Editing a minibinder against a fungal HPt domain-containing protein

The target was a fungal HPt domain-containing protein, modelled with this sequence: MPSDDHNDDGRNATSNLPDLGDAIDKATFGQILEMDDGDDDYDFSRSIVFGFFEQAEETFTDMDEALESKNLEELSRLGHFLKGSSATLGLKKVKDSCEKIQRYGKKENLDGSPQIDEELCLSRITETLKEVKVEYAEAEKTLKKFFNAT

The starting design was a 68-residue minibinder: SRRRRRRRASIRQAVTLIQRLADEGNYEAAFQLAQLIIRAVRSDDEEEDEDEEELEELREELAEALAQ

Co-folded model of the target and the binder:
């Protein structure tokens, strides 16, 4: 009887959020939803998140281009940028992968020690970019399902 | 209109959240959130108001703090 909780009309966005899986940090994303206090549609948060999708996809395109031109400085800048916005919305896996790109673009190993072999740095970014695109797609699908606007 | 009032209320809540992140020492998160909100606000509303100006000022303050 207490284990059956399938119809909860609660309006607390954080405590009643569906299982967002491992893609989205529920506590962080719940803070974003607070901007729509009293709005069950979450129109403002939806606008922020969909703006992020557009920006993230532009960033992935820019990363592909920077890889083609072997521009490690630009890759580090782009990694840092997407890391920050991803972290703010609770996309933990995307944030962690972007941090790797940022470090490799700074010519560092993950522990922060120097890595002067630029081709190794580029190879590591290439692999990480494939991973982050998969993590992003999972997060995007999860959030679009949540907003029921896709 | 009702939509404008809800938008203004959400922008005020966003400023509060940004300030809370900054108070916690998380200036990068505060700055990134401000940029995301400004981008979203500019894309769908041609009428600017005091709350949008406050967002821009806050983003600038955060950018200055991060540059130090």
């Amino acid at each position: 009887m207490p284990s059956d909780d399938h119809n909860d009309d609660g309006r607390n966005a954080t405590s009643n959020l569906p299982d967002l899986g491992d893609a989205i940090d529920k506590a962080t994303f719940g803070q974003i939803l607070e901007m729509d206090d009293g709005d069950d549609d979450y129109d403002f948060s939806r606008s922020i998140v969909f703006g992020f999708f557009e920006q993230a996809e532009e960033t992935f395109t820019d990363m592909d281009e920077a890889l083609e031109s072997k521009n490690l400085e630009e890759l580090s800048r782009l990694g840092h940028f997407l890391k920050g916005s991803s972290a703010t919305l609770g996309l933990k896996k995307v944030k962690d992968s972007c941090e790797k790109i940022q470090r490799y673009g700074k010519k560092e190993n993950l522990d922060g020690s120097p890595q002067i072999d630029e081709e190794l740095c580029l190879s590591r970014i290439t692999e990480t970019l494939k991973e982050v695109k998969v993590e992003y797609a999972e997060a995007e699908k999860t959030l679009k399902k949540f907003f029921n606007a896709t | 209109s009702r939509r404008r009032r809800r938008r203004r209320a959400s922008i005020r809540q966003a400023v509060t959240l940004i300030q809370r992140l900054a108070d916690e020492g998380n200036y990068e998160a505060a700055f990134q959130l401000a940029q995301l909100i400004i981008r979203a606000v500019r894309s769908d509303d041609e009428e600017e108001d005091e709350d949008e100006e406050e967002l821009e000022e806050l983003r600038e303050e955060l950018a200055e703090a991060l540059a130090q």

All structures and binding effects described here came from computation rather than experiment.

Our calculations indicated that S10V+L17K strongly disfavored complex formation. In the binder's first helix, Val10 still lay against target Phe44 but lacked serine's hydrogen bond to the backbone of target Met35. Lys17 hydrogen bonded to target Gln31, yet put a charge where leucine had grazed the target's nonpolar Ile32 and Met35. Binder Ile11 and Ala14 also lost contacts, so poorer hydrophobic packing may have been the cost.

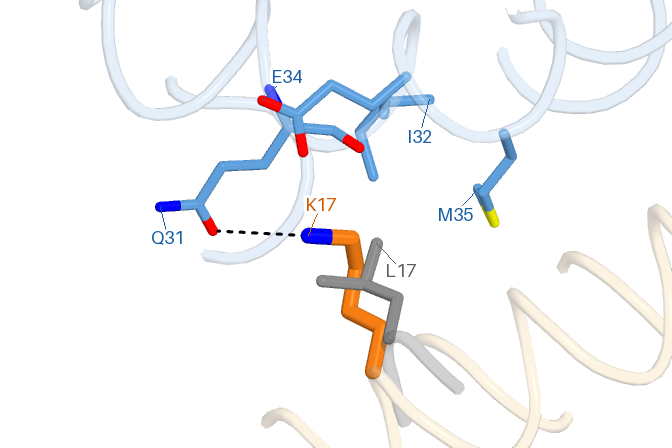
L17K is shown with the old side chain in gray, the new one in orange, and target Gln31, Ile32, Glu34 and Met35 in blue. The close-ups each come from a single predicted structure, whose polar contacts are dashed; the description keeps to bonds found in a majority of the models.

For S10T+R39Y, the predicted change in binding was a large decrease. Arg39, in the binder's second helix, had formed salt bridges with target Glu54 and Glu58. Tyrosine met target Gly51 and hydrogen bonded to Glu54, but a neutral ring probably suited this acidic patch less well. Binder Thr10 also lost the bond to target Met35, so neither edit could be blamed alone.

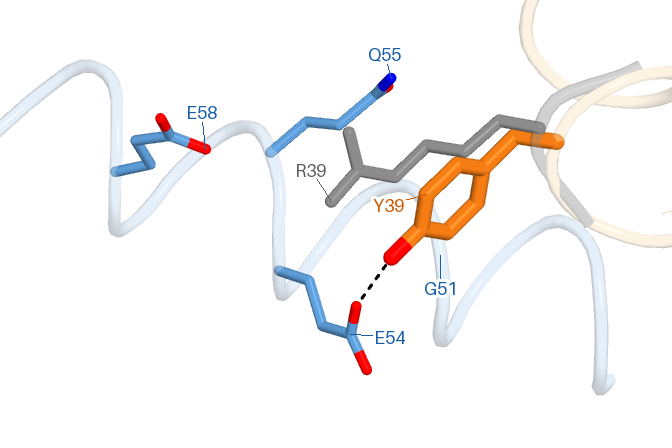
R39Y is shown with target Gly51, Glu54, Gln55 and Glu58.

Had the binder taken on S10A+E28T, the expected result would have been a large loss of binding. Binder Ala10 kept its contact with target Phe44 but had no hydroxyl to offer the Met35 backbone. In the second helix, Thr28 gave up glutamate's faint contact with target His80. These modest changes did not readily explain so large a loss.

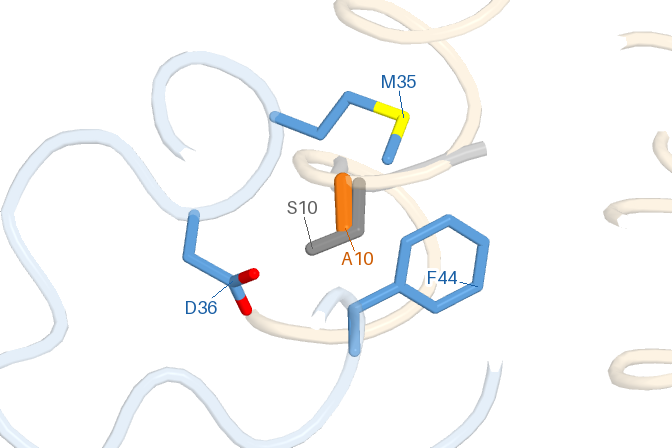
S10A is shown with target Met35, Asp36 and Phe44.

Put simply, L21A+A40S was predicted to leave the binder sticking about as tightly as before. Binder position 21 had no lasting target contact with either side chain. Ser40 only skimmed target Ser47 and Ile48, where alanine had nestled, while binder Leu17 gained contact with target Met35. These small shifts may have offset each other, and the starting design remained the incumbent, the best design so far.

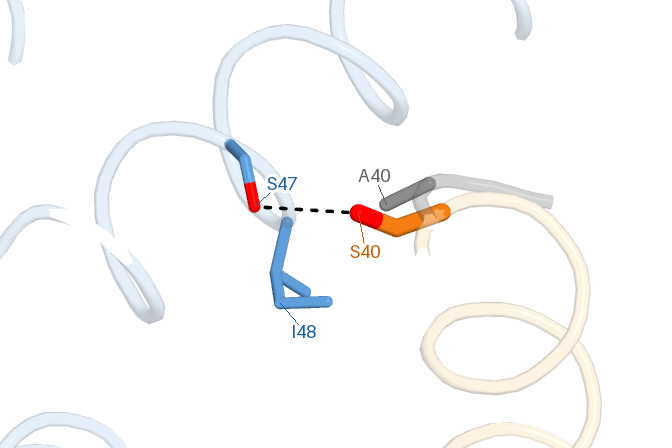
A40S is shown with target Ser47 and Ile48.

The calculations indicated that A14N+R20Q+L21F+E28Q made complex formation much less favorable. Binder Gln20 lost arginine's salt bridge to target Glu34, and Asn14 placed a polar amide against target Met35. Binder Phe21 reached target Thr88 and Gln28 settled against target His80, but the whole binder shifted, and its Ser10 and Ile11 left target Phe44. The new contacts apparently could not repay this disruption along the first helix.

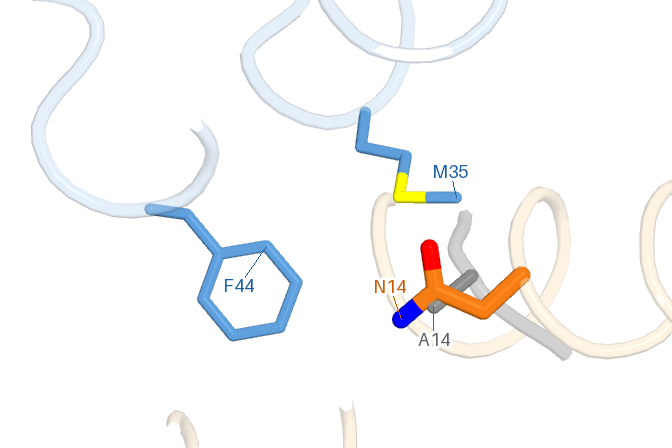
A14N is shown with target Met35 and Phe44.

For L21I+Q35S, the computed change in binding was an increase. Neither new side chain touched the target steadily, although binder Gln35 had brushed target Phe81. The gains lay elsewhere: binder Gln32 now rested against Phe81 and hydrogen bonded to its backbone, and binder Leu17 met target Met35, though Leu36 lost contact with target Leu89. The benefit was therefore probably indirect. Both edits were carried forward in a new incumbent.

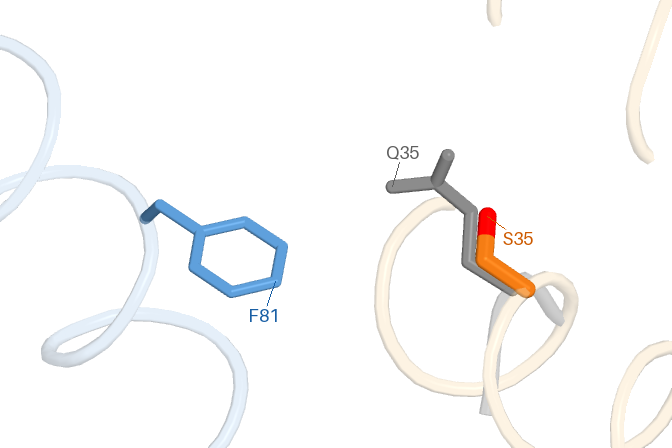
Q35S is shown with target Phe81.

When the binder took on R7W+E28T+Q32G+L66I, the modelled result was an improvement in binding. Binder Arg7 had made no steady contact, whereas Trp7 spread its broad ring over target Asp43, Phe44 and Ser47 and hydrogen bonded to Asp43. Binder Thr28 added a hydrogen bond to target His80, which Ile66 in the third helix only grazed.

Binder Gly32 surrendered glutamine's contacts with target Phe81, but removing the side chain may have let the second helix sit closer, since Leu36 gained target Ile48, Ser85 and Leu89. Binder Arg6 lost its salt bridge to target Asp39, and Val41 left target Phe44. No single edit could be credited, and all four entered the incumbent.

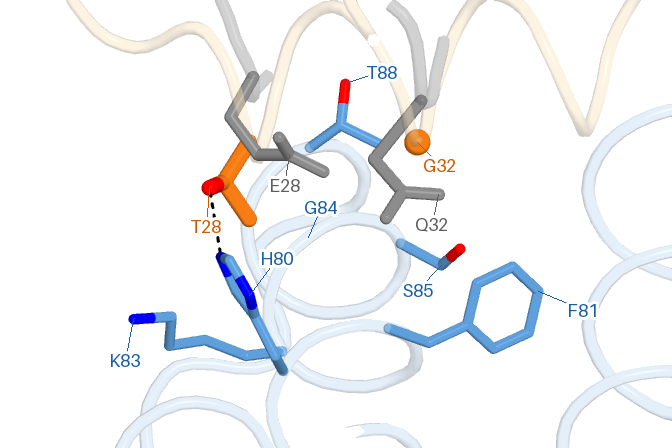
Q32G and E28T are shown with target His80, Phe81, Gly84 and Ser85.

Put simply, Q13R+A29T+I37T+D45G made the binder stick more tightly in the prediction. Binder Arg13 kept glutamine's contact with target Met35, added a hydrogen bond to its backbone and reached Asp37, in an acidic target loop that plausibly welcomed a positive charge. Binder Thr29 filled out against target Ala87 and Thr88, which alanine had scarcely reached.

In exchange, binder Thr37 gave up most of isoleucine's packing with target Met35, Phe44 and Ile48, and binder Arg6 and Trp7 lost their polar bonds to target Asp43. Gly45, in a binder loop, stayed off the interface. The variant became the incumbent with all four edits.

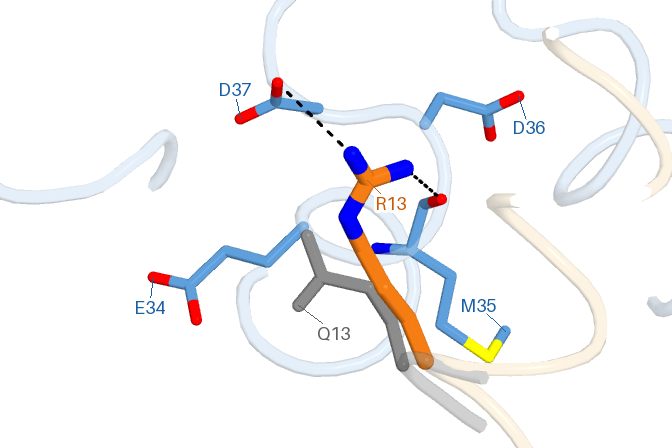
Q13R is shown with target Glu34, Met35, Asp36 and Asp37.

Our calculations indicated that S10Y+R13Q+R39M+A40L disfavored complex formation. Binder Tyr10 traded its bond to target Met35 for one to Asp39, and Leu40 extended to target Phe44 and Ile48. However, binder Gln13 lost the Met35 backbone bond and the contact with target Asp37, while Met39 could not form salt bridges with target Glu54 and Glu58. Extra packing seemingly did not compensate for removing arginines beside acidic surfaces.

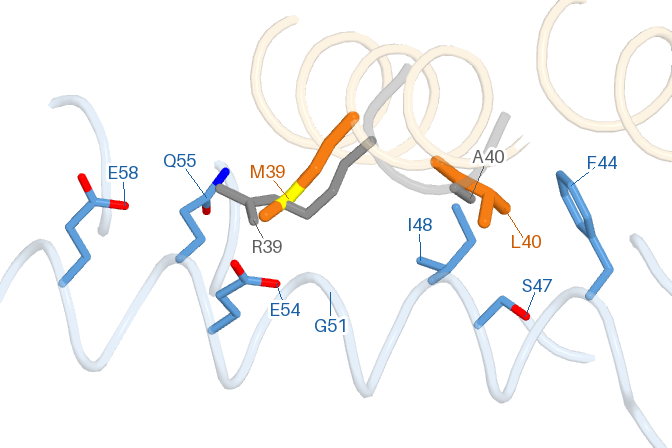
R39M and A40L are shown with target Phe44, Ser47, Ile48, Glu54 and Glu58.

For R13L+A14L+T29V+F31Q, predicted binding showed a steep decrease. Binder Leu13 stayed against target Met35 but lost the backbone bond and target Asp37, and Gln31 abandoned an aromatic contact with target Phe81. Binder Val29 exchanged its packing for a backbone hydrogen bond to target Thr88, while Leu14 added contact with Met35. The losses on both helices probably outweighed these gains.

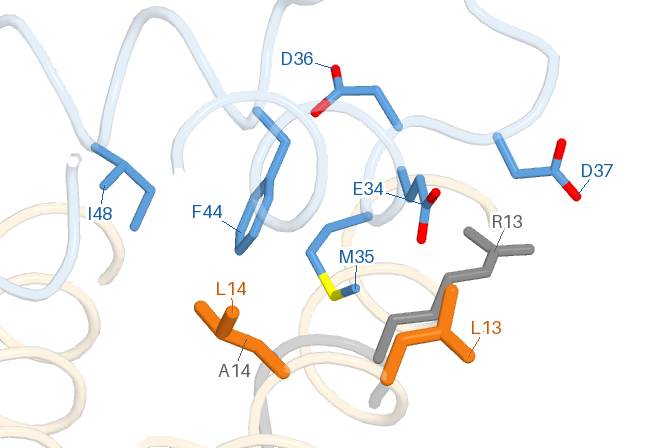
R13L and A14L are shown with target Met35, Asp37, Phe44 and Ile48.

Had the incumbent taken on R13N+L33S, the result would have been a large loss of predicted binding. Binder Asn13 preserved the bond to the target's Met35 backbone but lacked arginine's charge and its reach to Asp37. Binder Ser33 replaced leucine's packing against target Thr88 with a hydrogen bond. This suggested that hydrogen bonds from short side chains could not replace the lost charge or nonpolar bulk.

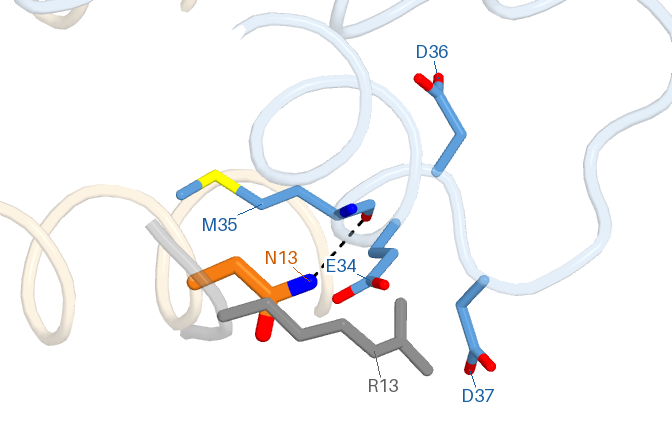
R13N is shown with target Glu34, Met35, Asp36 and Asp37.

In plain terms, R13K+L17F+L36Q+T37D was predicted to make the binder stick far less tightly. The variant could not be placed reliably on the target, so its contacts were unknown. In the incumbent, Arg13 and Leu17 lay against target Met35, Leu36 sat among target Ile48, Phe52 and Ser85, and Thr37 bordered target Phe44 and Ile48. Bringing an amide and a carboxylate to that largely nonpolar surface was one plausible cause.

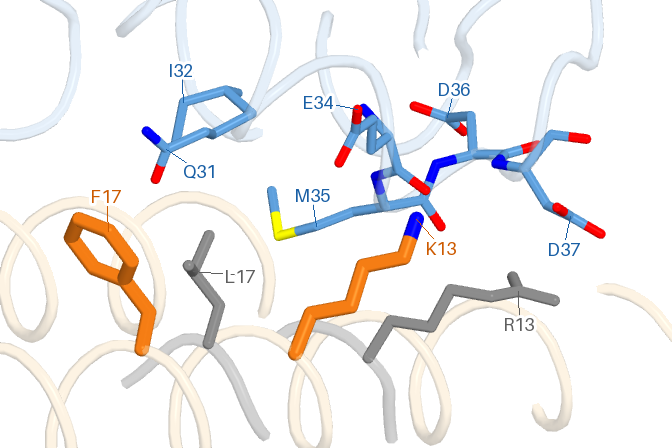
L17F and R13K are shown with target Gln31, Ile32, Met35 and Asp37, with the variant laid onto the earlier design's pose.

Our calculations indicated that S10A+V41I was roughly neutral toward complex formation. Binder Ala10 lost the bond to target Met35 but kept Phe44, position 41 stayed off the interface, and Trp7 slipped from target Asp43. The serine's hydrogen bond thus appeared dispensable in this background, despite the earlier large loss with S10A+E28T. The incumbent was retained.

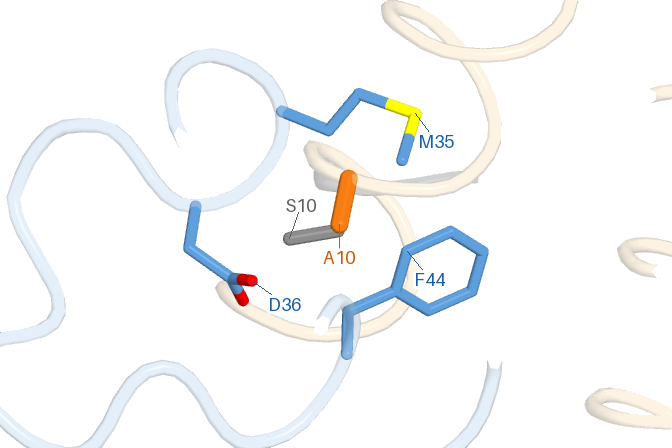
S10A is shown beside target Met35, Asp36 and Phe44.

For L17M+I21L+L33M+L36M, the modelled change in binding was a decrease. Binder Met17 moved from target Met35 to Ile32, and Leu21 lost a marginal contact with target Thr88. Binder Met33 added target Ile32 and Met35, and Met36 added target Thr88 and Leu89, while Thr29 left target Ala87. The broader contacts did not explain the decline, although holding flexible methionines still may have carried a cost.

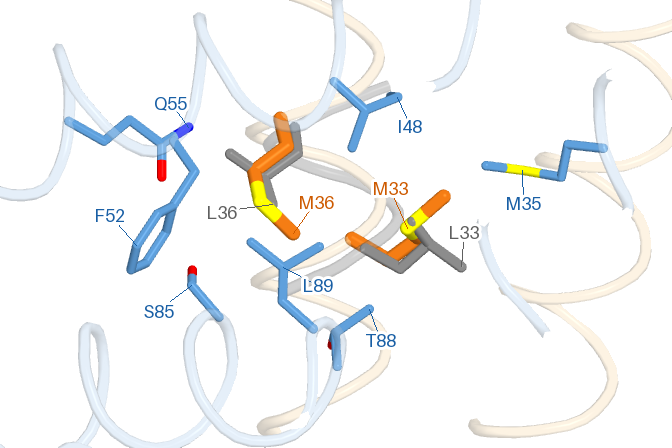
L36M and L33M are shown with target Met35, Ile48, Phe52, Thr88 and Leu89.

Had the binder adopted S10E+I11R+L33H+S35K, a severe loss of binding would have been expected. No dependable arrangement of the complex emerged, leaving only the old contacts as a guide. Binder Ser10 and Ile11 had lain against target Phe44, Leu33 against target Thr88, and Ser35 loosely near target Gln55 and Phe81. Charged groups beside Phe44 may have been costly to bury, but their effect was not isolated.

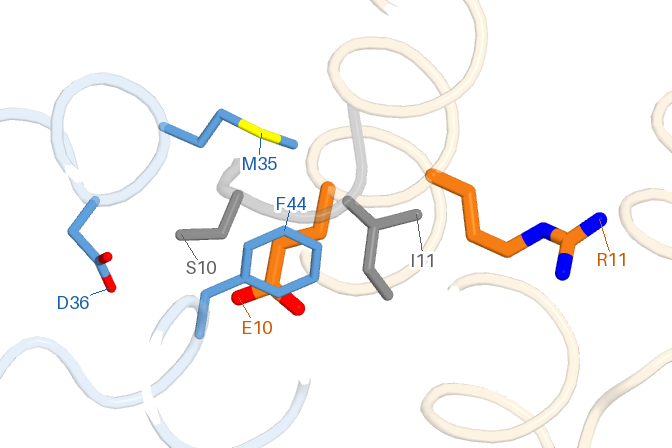
I11R and S10E are shown with target Met35, Asp36 and Phe44.

Put simply, R6A+W7Y+L17A+L36Y made the binder's predicted grip much weaker. Binder Ala6 lost the salt bridge that arginine made with target Asp39 in the incumbent, and Ala17 lost target Met35. Binder Tyr7 kept target Phe44 and hydrogen bonded to Ser47 but no longer covered Asp43. Binder Tyr36 added target Gly51, Gln55 and a hydrogen bond to Ser85, which apparently did not make up for trimming the first helix.

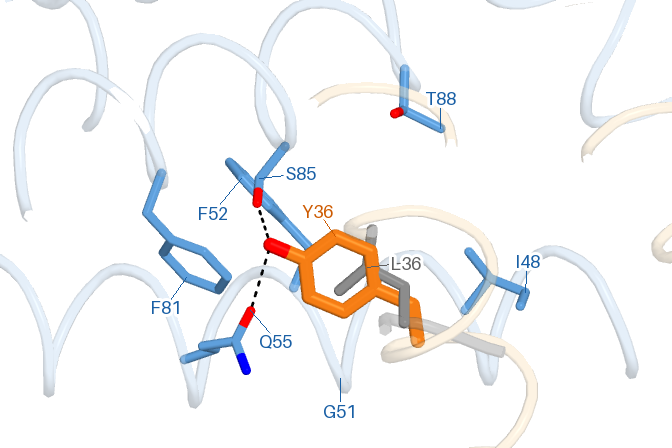
L36Y is shown with target Ile48, Gly51, Phe52, Gln55 and Ser85.

The calculations indicated that S10A+E24Q had little effect on complex formation. Binder Ala10 again kept target Phe44 while losing the Met35 backbone bond, and position 24 in the first helix made no steady target contact before or after. This supported the inference that a small side chain sufficed at position 10 of the incumbent, which stayed unchanged.

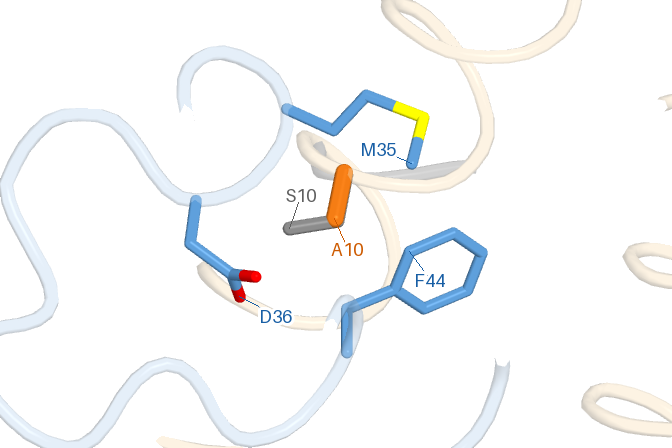
S10A is shown near target Met35, Asp36 and Phe44.

For S10F+T29S+G32Y+R39Q, the computed change in binding was a large decrease. Binder Phe10 spread over target Met35, Phe44 and Ile48, but its neighbors Trp7, Ile11 and Ala14 lost contacts, suggesting crowding. Binder Tyr32 pressed against target Phe81, Gly84 and Ser85, where glycine had left room, and Ser29 swapped its packing for a backbone hydrogen bond to target Thr88. Binder Gln39 hydrogen bonded to target Gly51 and Gln55 but forfeited the salt bridges, another likely cost.

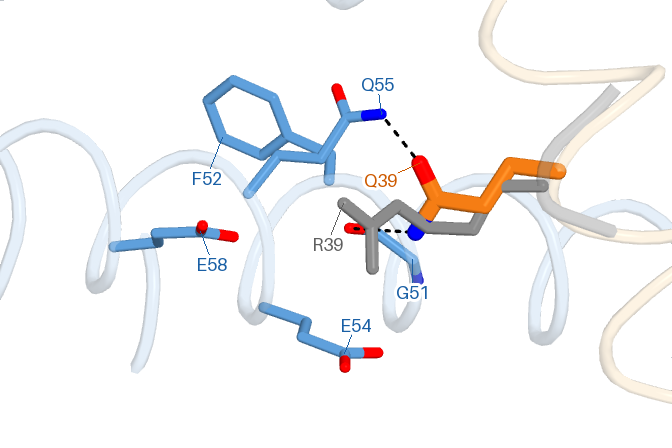
R39Q is shown with target Gly51, Glu54, Gln55 and Glu58.

The best design overall carried R7W+Q13R+L21I+E28T+A29T+Q32G+Q35S+I37T+D45G+L66I. It was predicted to bind far better than the starting design, and its interface was modelled with confidence.

Its sequence was: SRRRRRWRASIRRAVTLIQRIADEGNYTTAFGLASLTIRAVRSDGEEEDEDEEELEELREELAEAIAQ

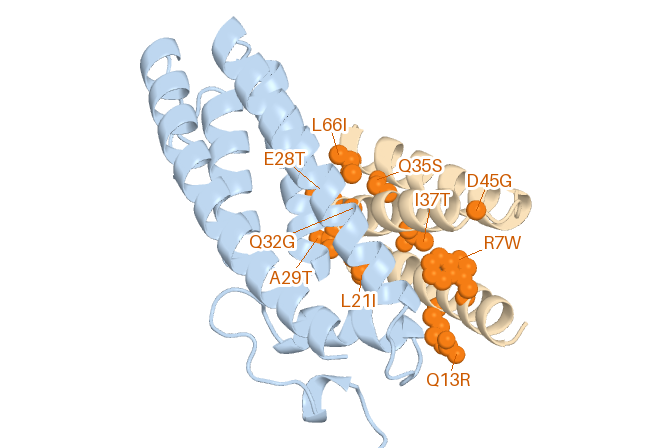
The final complex is shown with the target in pale blue, the binder in pale orange, and side chains that differ from the start as orange spheres.

The predictions favored a binder that covered the target's nonpolar surface and set arginines beside its acidic edges, although grouped edits left individual contributions uncertain. On the binder's first helix, this meant a large aromatic at position 7, small residues at 10 and 14, and aliphatic ones at 11 and 17, together covering target Phe44 and Met35. Binder Arg6 and Arg13 faced the target loop bearing Asp37 and Asp39, with Arg13 also bonding to the Met35 backbone.

On the second helix, the predictions favored leucine at 33 against target Thr88, leucine at 36 against target Ile48, Phe52 and Ser85, and arginine at 39 paired with target Glu54 and Glu58. Binder Phe31 met target Phe81, and compact residues completed the fit: Thr28 by target His80, Thr29 by target Ala87 and Thr88, Gly32 near target Gly84, and Ala40 by target Ser47.

The changes to avoid, by the same predictions, were replacing binder Arg13 or Arg39, adding bulk at 10 or 14, and putting polar or charged side chains at 11, 17, 33 or 36. Variants that did these things had weaker predicted binding even when they gained hydrogen bonds or packing elsewhere.